Tuning a helical minibinder against a Bacillus DUF3846 protein

The starting design is an 87-residue minibinder that lays two of its helices against its target, a DUF3846 domain-containing protein from Bacillus.

Target sequence: MKIKKINWISQEASEAEVIVTDGELEIMCFAQPLNYLKENELLEPIYCLDVSDLVKAELSEYRIEKLDDNFSYSFLGQLIDKRDEKVKVGGLLLELGYNIPGDINEGDFISFNCQRLDIY

Starting design: DLKKLRRKLFEQAPENSQLLKAILEKDPDNEIGQILKKIAIALIFLAYDKSQQAKSGELPPEEAEKELEEILKEVEEVRKEVEKLEQ

Here is the predicted structure of the unmutated complex.
Amino acid sequence: MKIKKINWISQEASEAEVIVTDGELEIMCFAQPLNYLKENELLEPIYCLDVSDLVKAELSEYRIEKLDDNFSYSFLGQLIDKRDEKVKVGGLLLELGYNIPGDINEGDFISFNCQRLDIY
Amino acid sequence: DLKKLRRKLFEQAPENSQLLKAILEKDPDNEIGQILKKIAIALIFLAYDKSQQAKSGELPPEEAEKELEEILKEVEEVRKEVEKLEQ
């Protein structure tokens, strides 16, 4: 995962909108502070803020849908680490910060929403 | 738990700066708001710096937890002052 584009919101506050890509998929993330340059690789998973509506999916595919606000997303991805709550969406790695229900296991595909994606 | 502290800081510290930006857009001469904005920005950078030192192992886990908890307390105190300005 790497930085494709940086759009500064406030340079004084180190606040930016950042497009992150895996080479095929793209997502808009928030960064404050932003400590990456364009084309830098991310050092951490992309952090999901306020995950909701998490359910086991019937389809084994990756989906990304940007919702009608500034940063919200709906995802379909694969749970790869239940303990650390990591989900793969193509070549993108997300950390949910949300307790995974007991009936969902590593390898299962899940659908969920989040309010914002943060990078650090 | 360092993971939980890091996530709290990553979420809460930027919120103060965002709220103060909105307040100062409507009331740019608010001296308390201007001071709080500088403090909020400094806490954002401090939280990031200490979080990275903990991740790299430069700062031992027990010390990192203490320092991140102290920073979170300061972030929470700034939030209380911001809430007074929103009233």
């Amino acid at each position: 995962m790497k930085i494709k584009k940086i759009n500064w919101i406030s340079q004084e506050a180190s606040e930016a909108e950042v497009i992150v890509t895996d080479g095929e998929l793209e997502i808009m993330c928030f960064a404050q502070p932003l400590n990456y340059l364009k084309e830098n690789e991310l050092l951490e998973p992309i952090y999901c803020l306020d995950v909701s509506d998490l359910v086991k999916a019937e389809l084994s595919e990756y989906r990304i849908e940007k919702l009608d606000d500034n940063f919200s997303y709906s995802f379909l991805g694969q749970l790869i680490d239940k303990r650390d709550e990591k989900v793969k969406v193509g070549g993108l790695l997300l950390e949910l910060g949300y307790n995974i229900p007991g009936d969902i296991n590593e390898g299962d595909f899940i659908s969920f929403n989040c309010q914002r994606l943060d990078i650090y | 738990d360092l993971k939980k502290l890091r996530r709290k800081l990553f979420e809460q510290a930027p919120e103060n700066s965002q709220l103060l930006k909105a307040i100062l857009e409507k009331d740019p001469d608010n001296e308390i708001g201007q001071i709080l904005k500088k403090i909020a920005i400094a806490l954002i950078f401090l939280a990031y710096d200490k979080s990275q030192q903990a991740k790299s192992g430069e700062l031992p886990p027990e010390e990192a937890e203490k320092e991140l908890e102290e920073i979170l307390k300061e972030v929470e105190e700034v939030r209380k002052e911001v809430e007074k300005l929103e009233q």

On the binder's first helix, Lys3, Arg6, Arg7 and Lys21 pair with acidic target residues, while Phe10 rests against target Tyr47 and Tyr120. On its second, Ile44, Phe45 and Tyr48 gather around target Pro33. The structures and binding effects described here may be plausible, but all are computed, not measured. Each candidate is compared with the baseline, the best design so far.

Compare the K3E+F45L candidate with the baseline: which binds more tightly?

Prediction: The baseline, by far. Binder Lys3 forms a salt bridge with target Asp84, and binder Phe45 lies against target Ser14 and Pro33. The candidate cannot be placed reliably on the target, and either the reversed charge or the lost ring could be responsible.

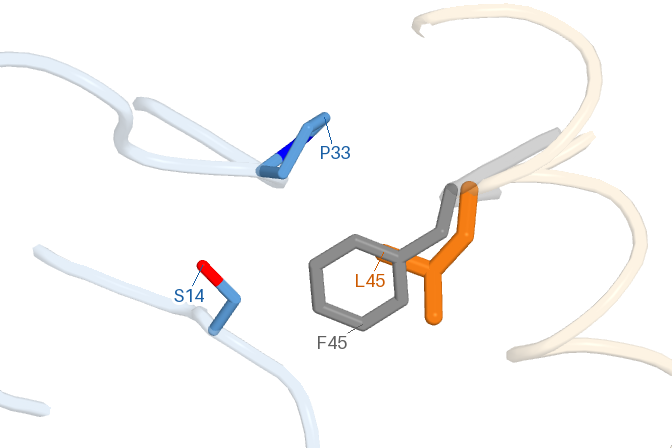
F45L laid onto the baseline pose, with the old side chain gray, the new one orange, and target Ser14 and Pro33 blue. These views use one predicted model apiece and draw its polar contacts as dashes; some don't hold up in repeat predictions, and the text doesn't count them.

What happens to binding if we go with R6F?

Prediction: It gets much weaker. Phenylalanine cannot replace the salt bridge from binder Arg6 to target Glu44, which may be why no convincing complex emerges.

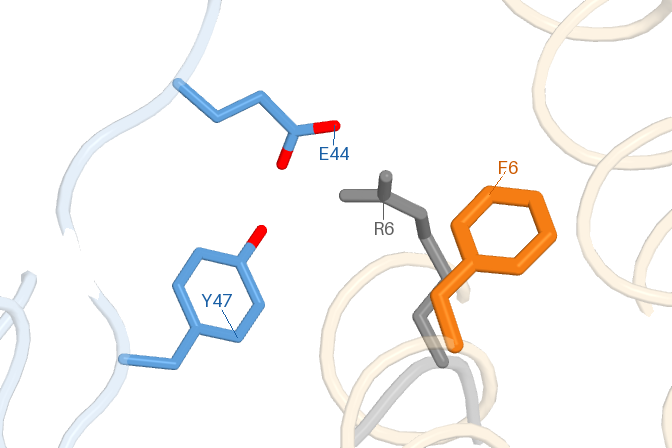
R6F laid onto the baseline pose, beside target Glu44 and Tyr47.

Suppose K55N is introduced. What happens to binding?

Prediction: Probably very little. Binder Lys55 pairs with target Glu44 and hydrogen-bonds to the backbone of target Leu43. The shorter asparagine only grazes that glutamate, so these second-helix contacts appear dispensable. Lys55 stays.

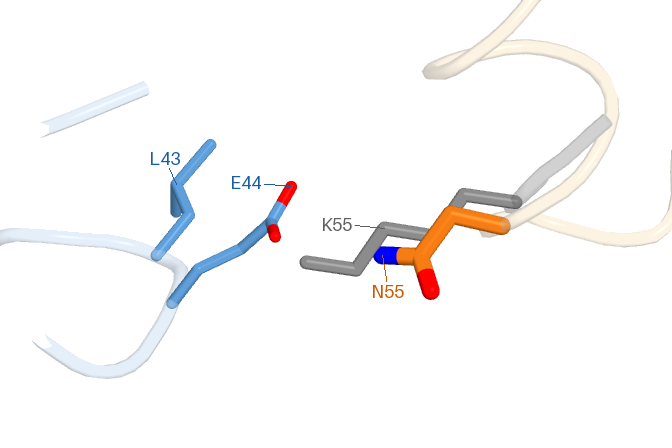
K55N beside target Leu43 and Glu44.

If I41F+Y48F were built, would it beat the baseline?

Prediction: Probably not; it falls far short. Binder Ile41 sits against target Glu12 and Ala13, and binder Tyr48 against target Pro33, Asn35 and Tyr120. With no dependable placement for the candidate, the added bulk at 41 and the missing hydroxyl at 48 both remain suspects.

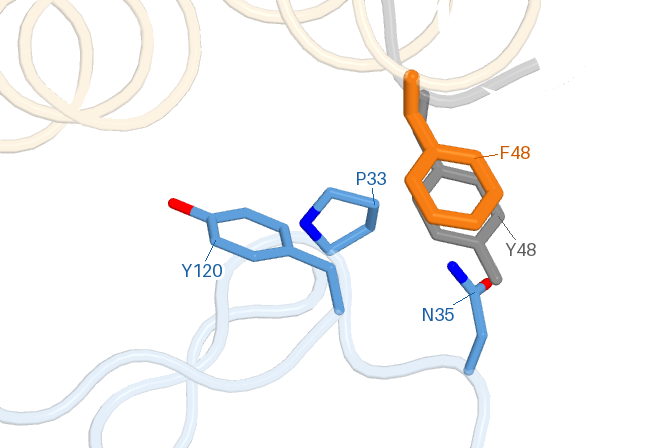
Y48F among target Pro33, Asn35 and Tyr120.

Which holds the target more tightly, R6E or the baseline?

Prediction: The baseline does. Glutamate puts a negative charge where binder Arg6 pairs with target Glu44, and the binding arrangement becomes uncertain. Together with R6F, this suggests that the positive charge matters here.

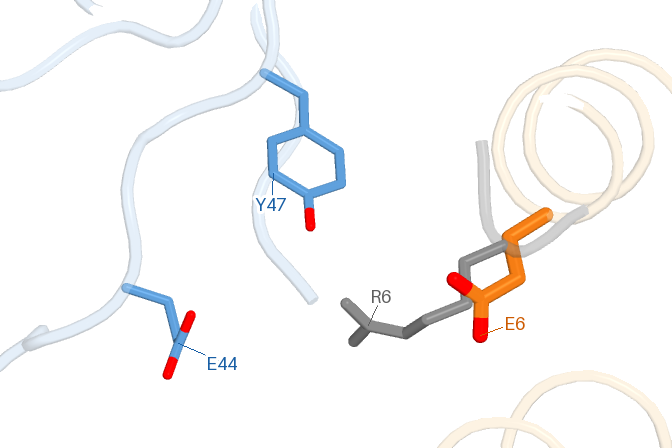
R6E beside target Glu44 and Tyr47.

What does P14H do to binding?

Prediction: It improves greatly. Binder Pro14 simply rests against target Gln32, whereas histidine reaches target Phe30 and Tyr120 and hydrogen-bonds to the Gln32 backbone. A polar ring seems well suited to this mix of aromatic and polar groups, and removing proline may also steady the first helix. Elsewhere, binder Gln18 and Tyr48 gain hydrogen bonds to target Glu15 and Asn35 respectively, while binder Phe10, Ser17 and Lys37 lose polar contacts. P14H joins the baseline.

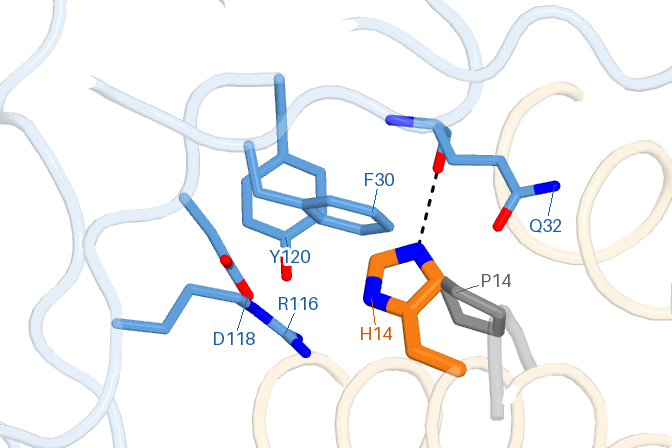
P14H with target Phe30, Gln32 and Tyr120.

Suppose we introduce E86Q. How does binding respond?

Prediction: It probably stays much the same. Binder position 86 lies on the third helix, where neither side chain keeps in contact with the target. The change is not kept.

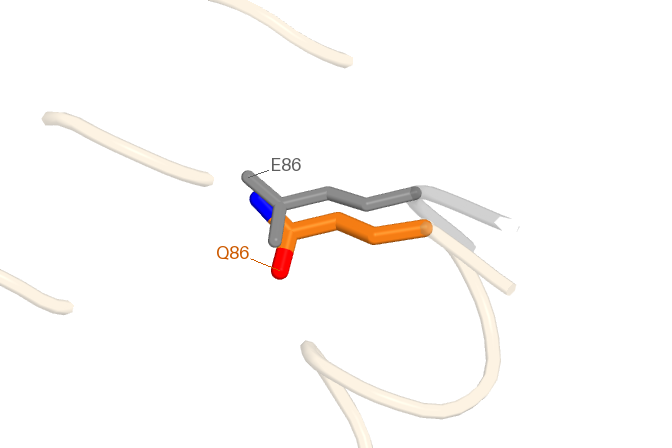
E86Q, with no target residue near enough to draw.

Would K21H+I44M, once built, outdo the baseline?

Prediction: Probably not; it comes out far weaker. Binder Lys21 forms a salt bridge with target Glu15, and binder Ile44 leans on target Gln32. A shorter, mostly neutral histidine may lose the bridge, and flexible methionine may fit less well, but there is no trustworthy structure to check either idea.

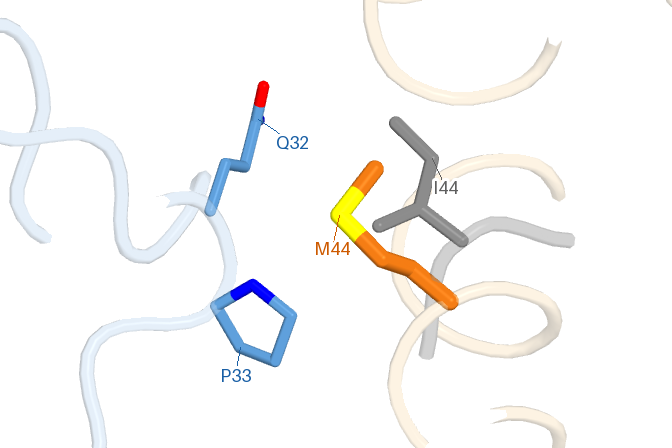
I44M beside target Gln32 and Pro33.

Set R7E+F45Y against the baseline: which binds more tightly?

Prediction: The baseline. Binder Arg7 hydrogen-bonds to the backbone of target Cys48 and Leu96. Glutamate bonds to target Tyr47 instead, but brings its charge close to target Asp50. Meanwhile, binder Tyr45 keeps phenylalanine's contact with target Pro33 but loses target Ala13 and Ser14. Repulsion, poorer packing or both may outweigh the new polar contacts from binder Lys3 and Lys4.

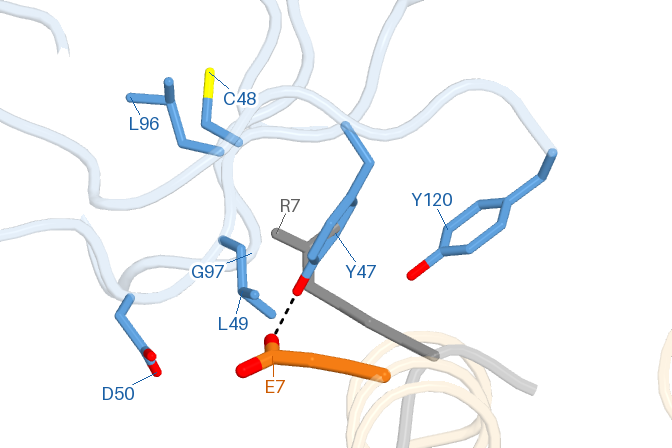
R7E with target Tyr47, Cys48, Asp50 and Leu96.

What happens to binding with R7Y+S17Y?

Prediction: It improves. Binder Tyr7 gives up arginine's backbone hydrogen bonds but lies against target Tyr47, Glu95 and Tyr120, bonding to the glutamate. Where binder Ser17 hardly reaches target Gln32, Tyr17 spans target Ala13, Glu15 and Gln32, again bonding to the glutamate. Both rings offer broad packing and a hydroxyl for an acidic partner, though neither can be credited alone. Both are carried forward.

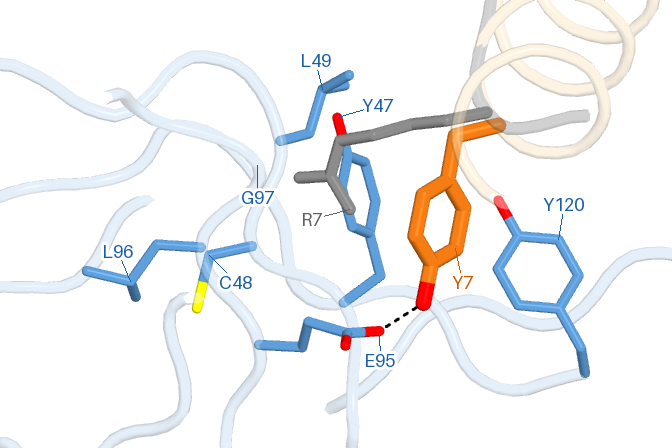
R7Y with target Tyr47, Glu95 and Tyr120.

Suppose K3R goes into the binder. What becomes of binding?

Prediction: Probably little changes. Binder Lys3 forms salt bridges with target Asp84 and Glu95, and arginine with target Glu85 and Glu95. Swapping one acidic partner for its neighbor looks like an even trade, and Lys3 stays.

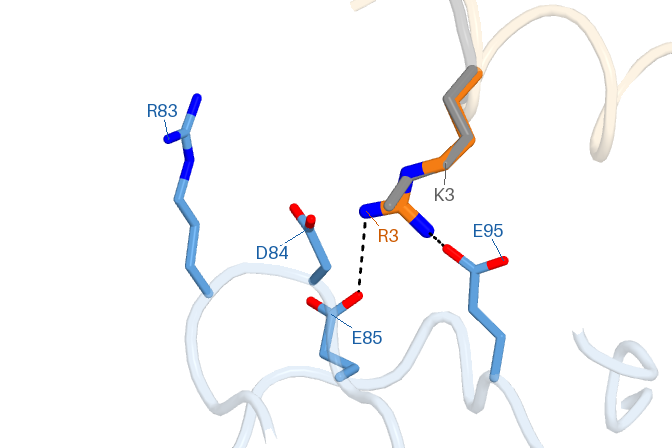
K3R near target Asp84, Glu85 and Glu95.

Assuming H14R+Y48F were made, would it bind better than the baseline?

Prediction: Probably not; it trails badly. Binder Arg14 keeps histidine's bond to the target Gln32 backbone and adds a salt bridge to target Asp118, but sits near the like charge of target Arg116. Binder Phe48 still packs but cannot hydrogen-bond to target Asn35, and binder Glu11 loses its bond to target Tyr47. Either change could account for the drop.

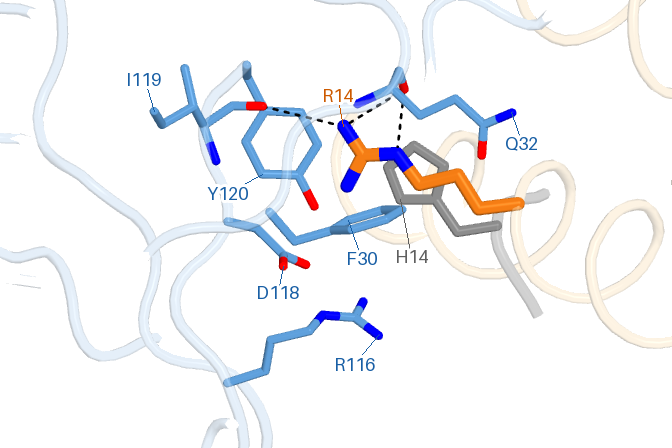
H14R with target Phe30, Gln32, Arg116 and Asp118.

Between F10M and the baseline, which binds more tightly?

Prediction: The F10M candidate. Both side chains touch target Tyr120, but with methionine present, binder His14 and Tyr48 also settle against that ring. The slimmer, more flexible side chain may give them room to close in. F10M enters the baseline.

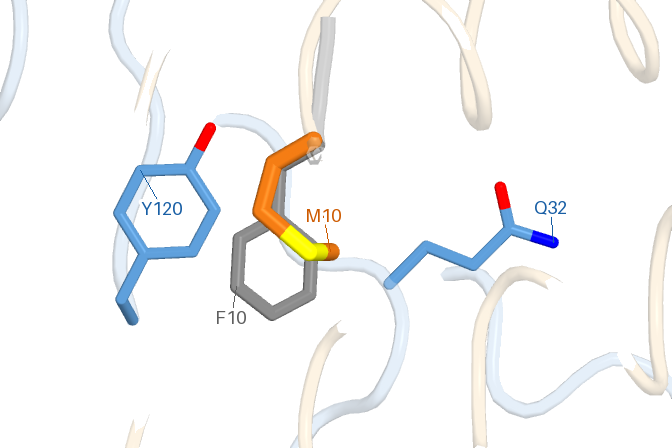
F10M beside target Gln32 and Tyr120.

How does binding fare if we go with K3E+I44Q?

Prediction: It gets much weaker, and no clear binding arrangement remains. Binder Lys3 pairs with target Asp84 and Glu95, which would likely repel glutamate, while I44Q turns a hydrophobic contact with target Gln32 polar. K3E again comes with another change, so its own share is unknown.

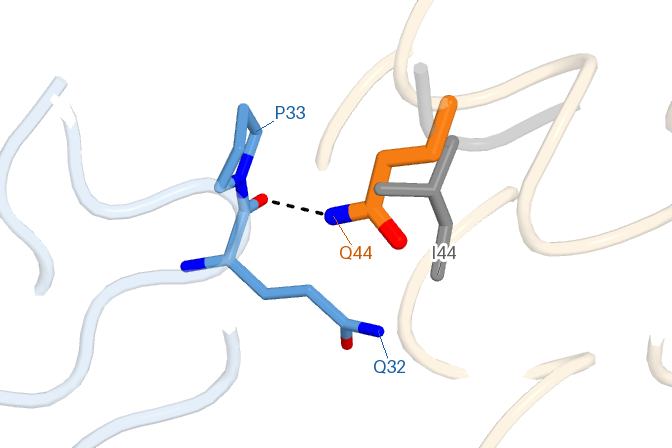
I44Q beside target Gln32 and Pro33.

Suppose Y48K is introduced. What happens to binding?

Prediction: It probably weakens sharply. Like binder Tyr48, lysine touches target Pro33 and Tyr120, but it neither packs against nor hydrogen-bonds to target Asn35. Binder His14 also slips off target Tyr120. This single change suggests that tyrosine's ring, its hydroxyl or both help anchor the interface.

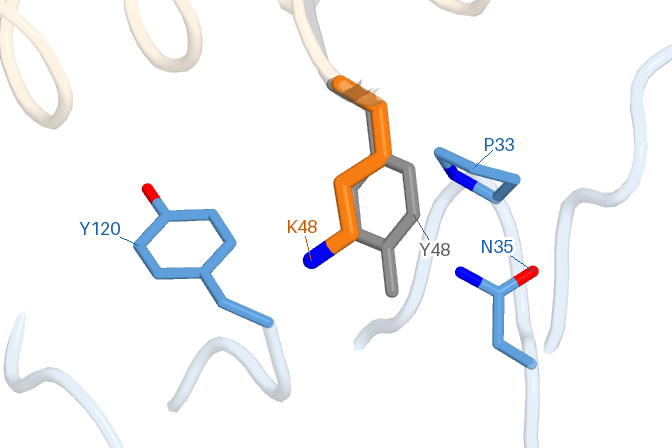
Y48K among target Pro33, Asn35 and Tyr120.

If Q18N+Y48G were built, would it beat the baseline?

Prediction: Probably not; it lands far behind. Shortening binder Gln18 costs its hydrogen bond to target Glu15. Glycine at 48 only brushes target Pro33, leaving the rest of tyrosine's contacts unmade, and may loosen the second helix. Both losses plausibly contribute.

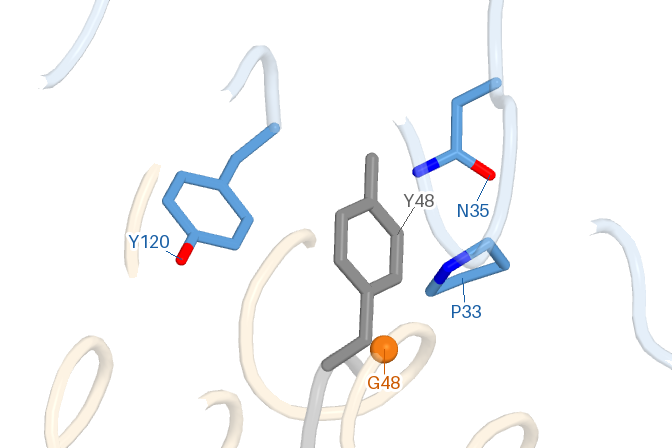
Y48G with target Pro33, Asn35 and Tyr120.

The best design overall carries R7Y+F10M+P14H+S17Y and is predicted to bind far better than the start.

Final design: DLKKLRYKLMEQAHENYQLLKAILEKDPDNEIGQILKKIAIALIFLAYDKSQQAKSGELPPEEAEKELEEILKEVEEVRKEVEKLEQ

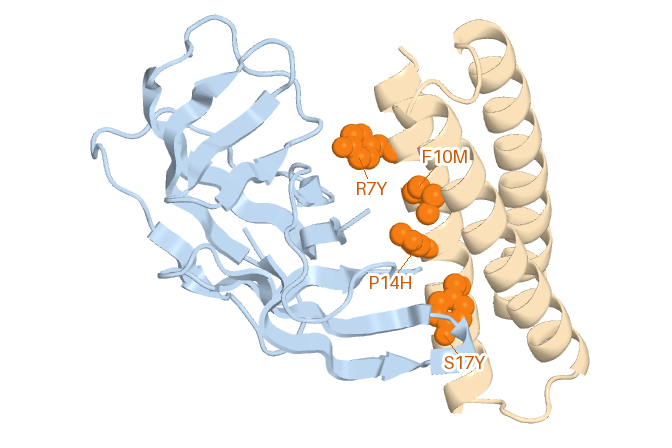
The final complex, with the target pale blue, the binder pale orange and the side chains that differ from the start as orange spheres.

For this target, the predictions favor rings that both pack and hydrogen-bond. The clearest cases are binder His14, against target Phe30, Gln32 and Tyr120, and binder Tyr48, against target Pro33, Asn35 and Tyr120. Binder Tyr7 and Tyr17 are favored as a pair, reaching target Glu95 and Glu15, and methionine is preferred to phenylalanine at 10.

Around that center, the predictions favor keeping binder Arg6, which starts out paired with target Glu44, and accept either lysine or arginine at 3. They also lean toward keeping binder Gln18, Lys21 and the hydrophobic Ile41, Ile44 and Phe45, though that evidence comes only from combined changes. Binder positions 55 and 86 tolerate a neutral amide. What the predictions discourage is placing acidic side chains on the first helix at 3, 6 or 7, opposite the target's own acids, or giving up the tyrosine at 48.